A tyrosine flanked by arginines sits in a loop at the binding site of this target, a PilZ domain-containing protein from Alphaproteobacteria. Beside it, strands present hydrophobic side chains and more arginines. The structures and outcomes that follow are all computed, with no affinity measurement behind them.

Target sequence: MIWNYVREQKPRATNRRRYRRHTVAQMRAEIDQTKARIQDISEASVRVIGAPSWLVPGQGIAMRLIFPTPKKEIRIPIYGQVLRRSEIGLIVIYSRPLDHWSISFKTLIDAGHNLVSA

Starting minibinder, 69 residues: SREEEIAEAEGYIKEFEEKAKDNKEIKQMIKIAKKFLESAKNAKDEEEFEQYMNILPNIFDEIEEELDQ

Structure prediction before any mutation:
């Protein structure tokens, strides 16, 4: 019954399983042929500025992520769900669009950062 | 362990359920977090488990931001 008289404290490090958010200049999303700006993005989430006003939390959404790279614009179709509409944008949680997305995502983000001063 | 990580996530969800009161936006975010946690519990391998678990703190951050309003 009495297993431990000292209250056990869980390590805080488990919340460090978190997808990192990245800011890439000129990154955009396309929703119903409307182009909107991406404020930040992770492997499973994206914050969109200027998304259509009719989008509400819980709603499924198809869109294209538009990654700027030095050679060409790379467009990745995604499907996600609106998590939240905040004062600084619409937050969408999205499904992995490709096998090995972690690798592809990091490559695309790194390519976008190489556009500094372009 | 996976079981410890799942239990911690369930603890956050319980705390948020108590704090949500009548806030529909927070309740919706909790519903989404629960779906991802259930997917993690049913994951076929470590990669799939990590995929679902890694997004949960990002969802919890958004819940915390809404609670702070």
């Amino acid at each position: 019954m009495i297993w431990n008289y000292v209250r056990e404290q869980k390590p805080r490090a488990t919340n460090r399983r978190r997808y990192r958010r990245h800011t890439v200049a000129q990154m955009r999303a396309e929703i119903d042929q409307t182009k909107a700006r991406i404020q930040d993005i992770s492997e499973a989430s994206v914050r969109v500025i200027g998304a259509p006003s009719w989008l509400v939390p819980g709603q499924g959404i198809a869109m294209r992520l538009i990654f700027p790279t030095p050679k060409k614009e790379i467009r990745i179709p995604i499907y996600g769900q609106v998590l939240r509409r905040s004062e600084i944008g619409l937050i969408v949680i999205y499904s992995r669009p490709l096998d090995h997305w972690s690798i592809s995502f990091k490559t695309l983000i790194d390519a976008g950062h190489n556009l500094v001063s372009a | 362990s996976r079981e410890e990580e799942i239990a911690e996530a369930e603890g956050y969800i319980k705390e948020f359920e108590e704090k949500a009161k009548d806030n529909k936006e927070i309740k919706q975010m909790i519903k989404i977090a629960k779906k991802f946690l259930e997917s993690a519990k049913n994951a076929k391998d470590e990669e799939e488990f990590e995929q679902y678990m890694n997004i949960l703190p990002n969802i919890f951050d958004e819940i915390e931001e809404e609670l702070d309003q």

The binder's helix 3 runs along the target's R17, R18 and Y19 and reaches R47 and R84, while helix 2 covers the target's L83 and I93. Each step mutates the best design so far.

## Step 1: Position 65

What does E65->D do near the end of helix 3? It gives a poorer predicted binder, and E65 stays. The glutamate only grazes target R84, while the shorter aspartate forms a salt bridge with target K10. New contacts appear at target T14, but binder E46 loses its salt bridge to target R17, and binder N54 its backbone hydrogen bond to target Y19. The exchange may suit the loop less well.

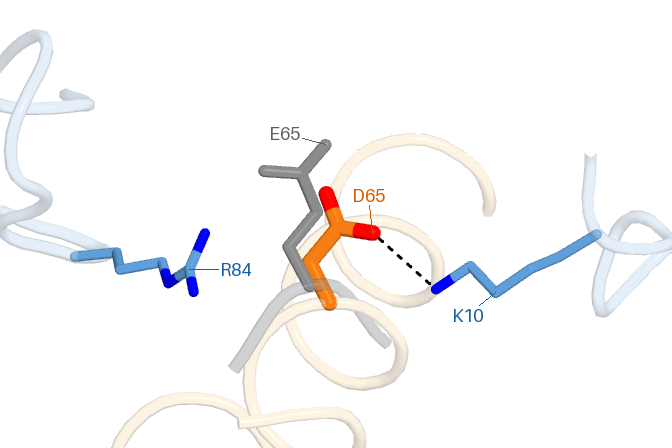
E65->D is shown near target K10 and R84, with the old side chain gray, the new one orange and target residues blue. Throughout, dashed lines are the polar contacts of just the one model drawn; a bond that most other predictions lack is treated as absent in the text.

## Step 2: Positions 12, 57 and 58

How does Y12->K + P57->W + N58->R fare? The combination is computed to be favorable and is carried forward. Binder position 12, in helix 1, makes no lasting contact either way. In helix 3, the proline lay against target R17 and R18, and the tryptophan rests on R18.

The new arginine trades a hydrogen bond to the target's Y19 backbone for one to S45 and leans on target R21, despite the positive charge there and on target R47. The binder also shifts, bringing its N54 against target R18. No single mutation can take the credit.

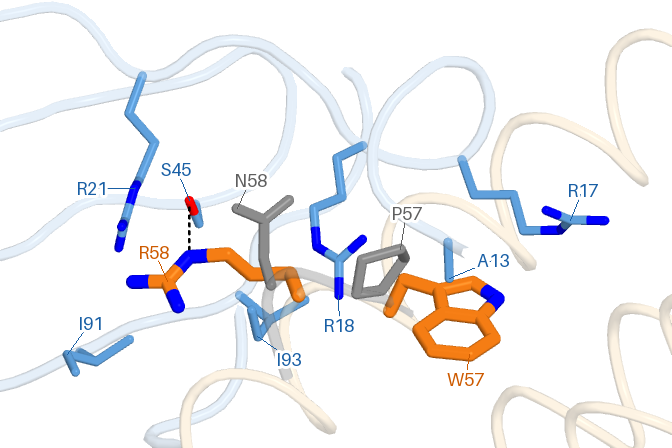
N58->R + P57->W is shown with target R17, R18, R21 and S45.

## Step 3: Position 51

What follows from Q51->F in helix 3? The result is a better predicted binder, and F51 joins the best design so far. Glutamine rested against target R96, whereas the ring contacts target Y19, A44, S95 and R96. A broad, flat side chain probably fills the space between these loop residues more fully.

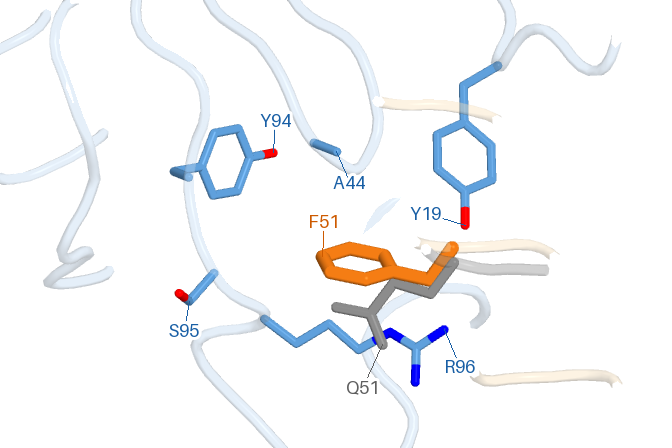
Q51->F is shown among target Y19, A44, S95 and R96.

## Step 4: Positions 8, 28 and 58

What is the effect of E8->S + Q28->L + R58->A? It is computed to be strongly unfavorable and is dropped. Serine gives up a faint contact between helix 1 and target R16, and leucine in helix 2 adds target G58 to the contact with target P57. Alanine no longer reaches target R21 or S45, and binder W57 leaves target R18. Removing the arginine is a plausible cause, though it is not tested alone.

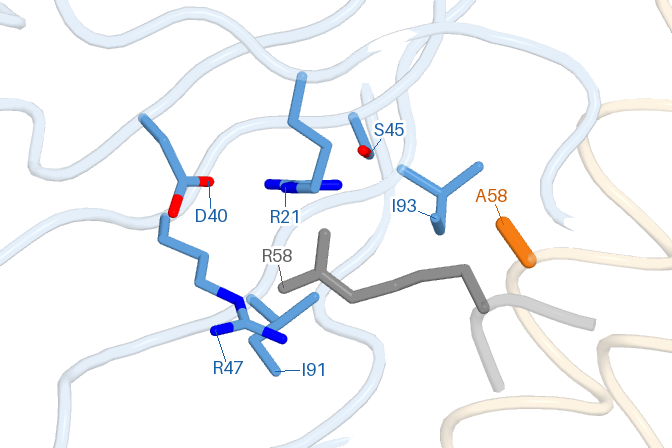
R58->A is shown with target R21, S45 and R47.

## Step 5: Positions 8, 58 and 61

Where does E8->Q + R58->L + D61->R lead? To a far poorer predicted binder, which is discarded. It cannot be placed reliably on the target, so its contacts are unknown. Leucine's side chain cannot hydrogen-bond to target S45 as the arginine did, and position 61 turns positive where it had paired with target R18. Either could contribute.

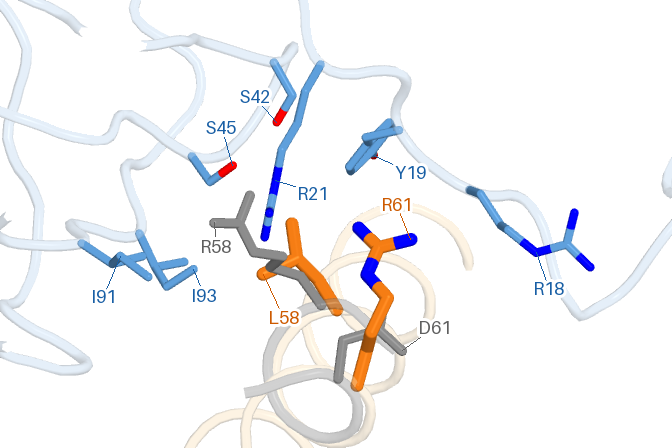
R58->L + D61->R is shown with target R18, R21 and S45.

## Step 6: Position 50

How does helix 3 respond to E50->G? Predicted binding is about the same, and E50 stays. The glutamate lies along target R17 in a salt bridge, while glycine just brushes target R17 and Y19. Binder E5 and E46 also pair with that arginine, which may make this acid dispensable.

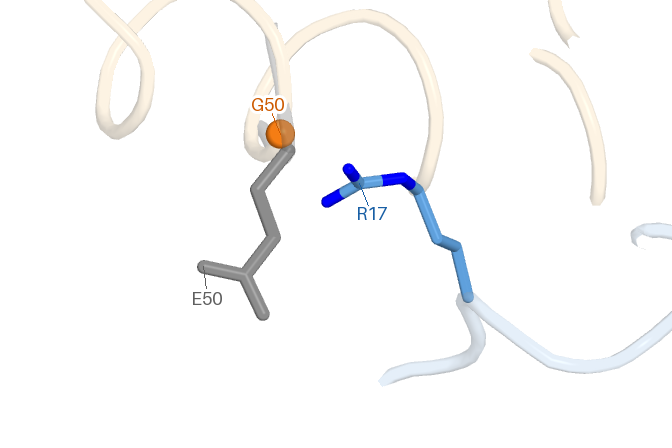
E50->G is shown beside target R17.

## Step 7: Position 54

What happens with N54->W, in the middle of helix 3? The mutation is computed to be highly unfavorable and is not kept. Asparagine nestles against target R17, R18 and Y19, hydrogen-bonding to the backbone of the latter two. With tryptophan, the model settles on no dependable arrangement. Its rigid bulk may not fit so close to the loop.

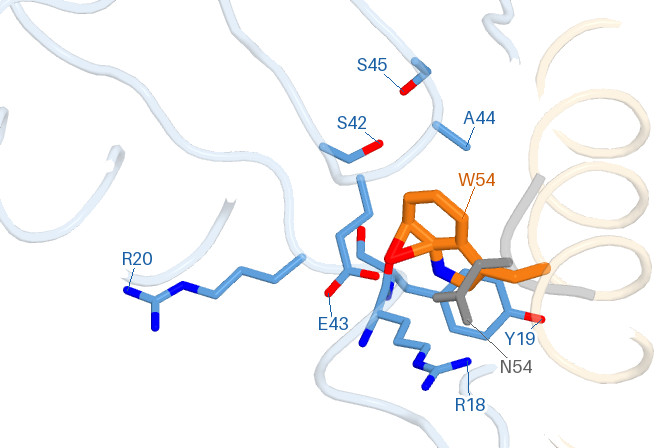
N54->W is shown with target R18, Y19 and A44.

## Step 8: Position 55

What comes of I55->V in helix 3? It is computed to be roughly neutral, so I55 remains. Isoleucine touches target A44 and I93, and valine, a carbon smaller, keeps only I93. The reach to the alanine seems to matter little.

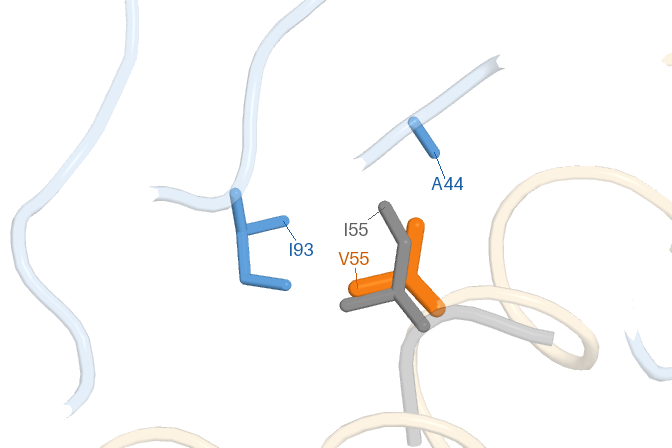
I55->V is shown with target A44 and I93.

## Step 9: Position 32

How does I32->H in helix 2 compare? It is about as good a predicted binder, and I32 is retained. Isoleucine sits against target Q81 and L83, which the more polar histidine only skims. The binder moves, losing salt bridges to target R17 while gaining contacts with target Y19 and R84. These changes may offset each other.

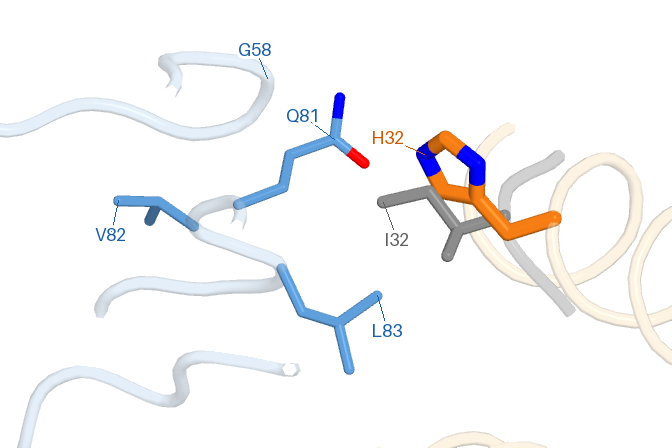
I32->H is shown with target Q81 and L83.

## Step 10: Position 28

What does Q28->G change in helix 2? Predicted binding hardly moves, and Q28 stays. Glycine loses the glutamine's contact with target P57, and binder E65 loses its salt bridge to target R84. Both interactions appear to be peripheral.

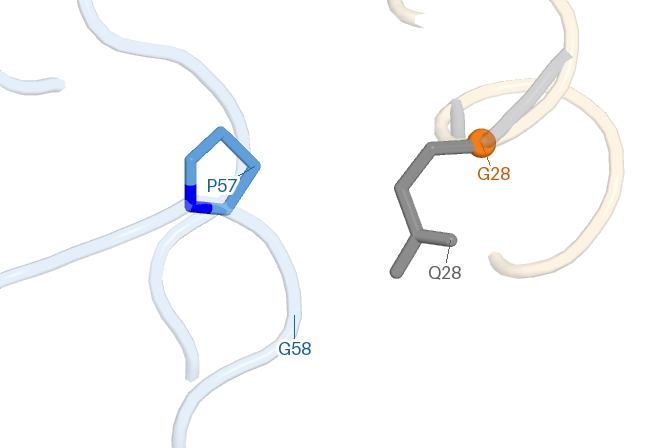
Q28->G is shown with target P57 and G58.

## Step 11: Positions 32, 54 and 59

What results from I32->Q + N54->W + I59->V? This is a much poorer predicted binder and is set aside. Its placement is too uncertain to assign contacts. Both isoleucines had rested on target L83, so that packing may suffer, but step 7 shows that the tryptophan alone can produce a large predicted loss.

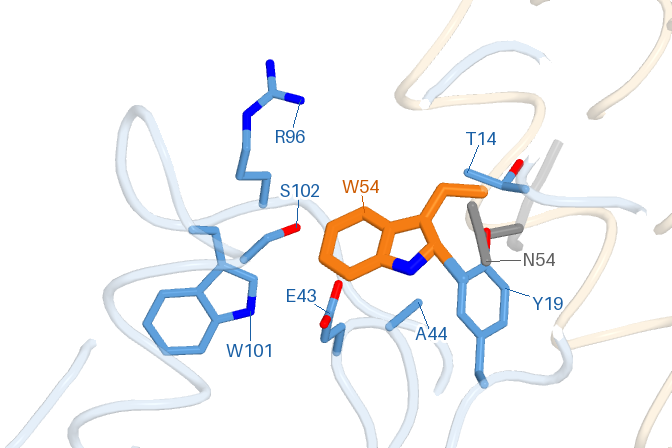
N54->W is shown with target Y19, E43, A44 and R96.

## Step 12: Positions 28, 54 and 58

How does Q28->L + N54->K + R58->Q turn out? It is computed to be about neutral and is not adopted. Leucine keeps the contact with target P57. Lysine still lies along target R17, R18 and Y19, without asparagine's hydrogen bonds to the backbone. Glutamine leaves target R21 but still hydrogen-bonds to target S45.

Unless the mutations compensate for one another, binder position 54 accepts a flexible polar chain, and position 58 needs no positive charge.

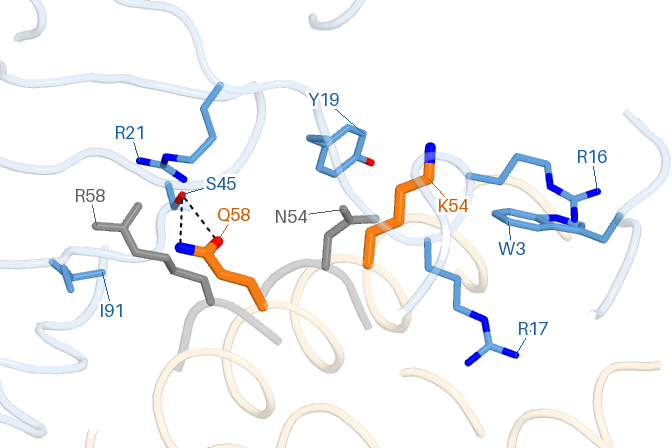
R58->Q + N54->K is shown with target R17, Y19, R21 and S45.

## Step 13: Positions 36, 58 and 69

What does F36->V + R58->K + Q69->D produce? A far poorer predicted binder, so none of these is kept. Valine in helix 2 loses the phenylalanine's contact with target I93, and the terminal aspartate loses a marginal one with target R84. Lysine stays near the positive target R21 and touches S45 without a hydrogen bond, while binder E62 parts from target R47. The hydrophobic and polar losses could both matter, and this step cannot separate them.

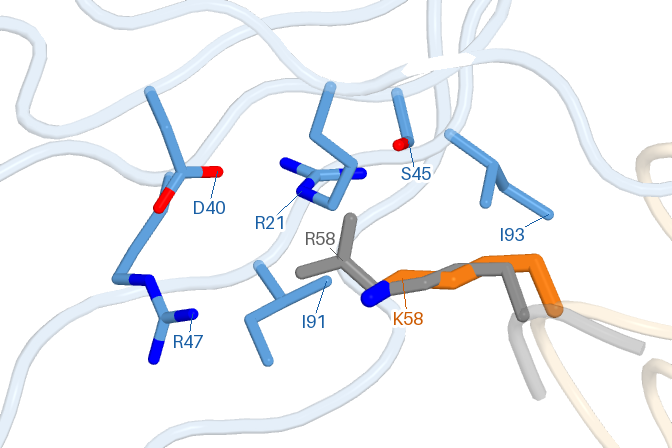
R58->K is shown with target R21, S45 and R47.

## Step 14: Position 55

How does I55->L fare? It is computed to be very unfavorable, and isoleucine stays. Both isomers touch target A44 and I93, so the local contacts do not explain the result. Binder E46 loses its salt bridge to target R17, but that also happens in neutral steps. Since valine is tolerated, this position may prefer branching at the beta carbon, next to the backbone.

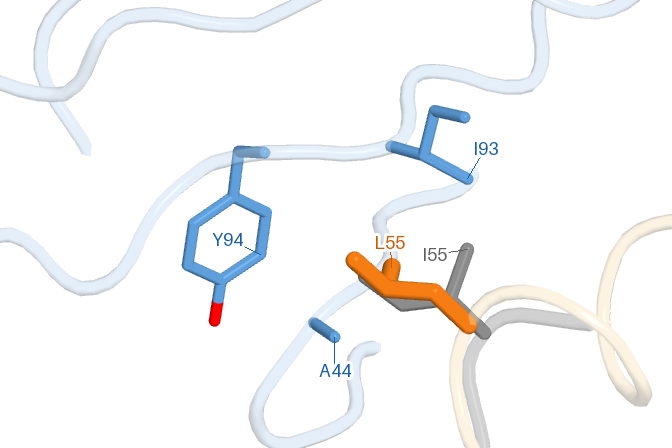
I55->L is shown with target A44, I93 and Y94.

## Step 15: Positions 51, 55 and 61

What is the outcome of F51->H + I55->V + D61->E? Predicted binding is essentially level, and the best design so far stands. As the binder shifts, histidine loses target Y19 but keeps A44, S95 and R96, and hydrogen-bonds to the target backbone at Y94 and R96. Valine again holds only target I93, and the longer acid at position 61 switches from target R18 to R21. In this combination, a polar ring seems able to replace phenylalanine.

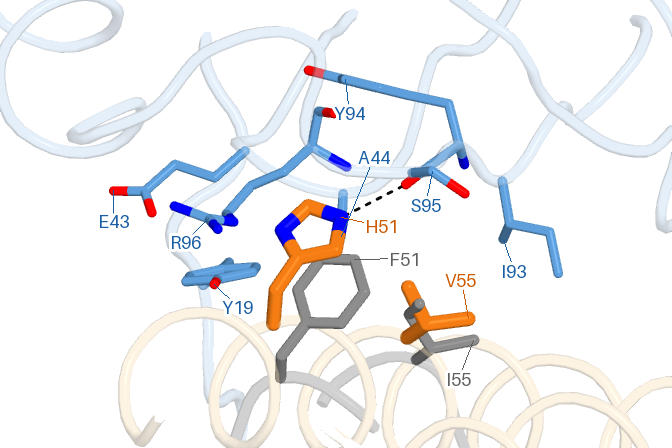
F51->H + I55->V is shown with target Y19, A44, I93, Y94 and R96.

## Step 16: Position 29

What does M29->D do in helix 2? It makes a much poorer predicted binder, and M29 is retained. Methionine lies across target L83 and R84, whereas aspartate only forms a salt bridge with R84. The binder shifts, its I32 leaves target Q81, and its E5 and E46 no longer pair with target R17. A new charge pair apparently cannot replace the nonpolar packing here.

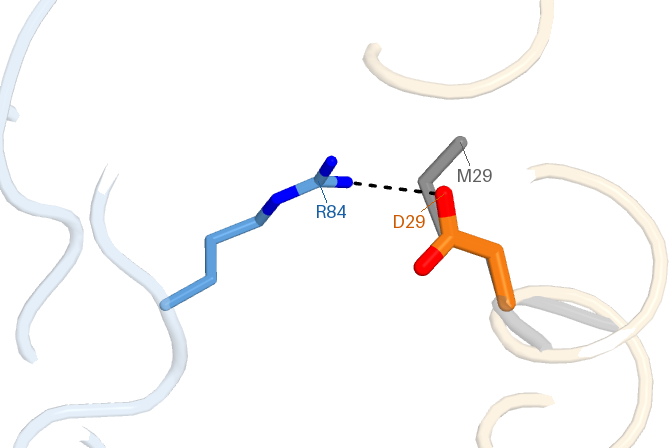
M29->D is shown beside target R84, with the old binder laid onto the new pose.

## Step 17: Position 48

What follows from E48->D, early in helix 3? The mutation is computed to be favorable and is kept. Glutamate has no persistent partner on the target, while aspartate forms a salt bridge with target R96. The charge is unchanged, so the shorter side chain probably positions it better.

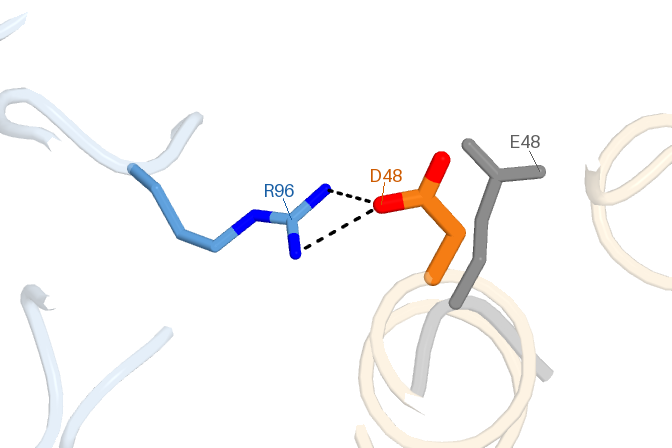
E48->D is shown beside target R96.

## What the predictions favor

The best design overall carries Y12->K + E48->D + Q51->F + P57->W + N58->R and is a far better predicted binder than the start, with a confidently modelled interface.

Final sequence: SREEEIAEAEGKIKEFEEKAKDNKEIKQMIKIAKKFLESAKNAKDEEDFEFYMNILWRIFDEIEEELDQ

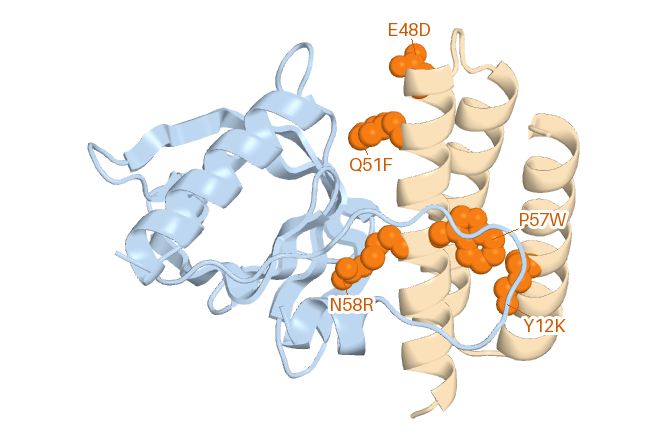
The final complex is shown with the target pale blue, the binder pale orange and side chains that differ from the start as orange spheres.

The predictions favor a hydrophobic center bordered by acids. Binder M29, I32 and I59 cover target L83, and binder F36 and I55 cover target I93. Around them, binder E5, E46 and E50 pair with target R17, binder E47 and D48 with target R96, binder D61 with target R18, and binder E62, E65 and E66 with target R84.

On the binder, the clearest predicted gains come from an aromatic ring at 51 and aspartate at 48. Position 55 suits isoleucine or valine, and 54 a slender polar residue. Position 58 does best with arginine or glutamine, although it only changes alongside other mutations, and its hydrogen bond to target S45 is absent from the final model. Binder positions 28, 32 and 50 show some tolerance.

The predictions argue against tryptophan at 54, leucine at 55, aspartate at 29 and, less strongly, aspartate at 65. Alanine, leucine and lysine at 58 also warrant caution, since each appears only in a combination computed to be strongly unfavorable.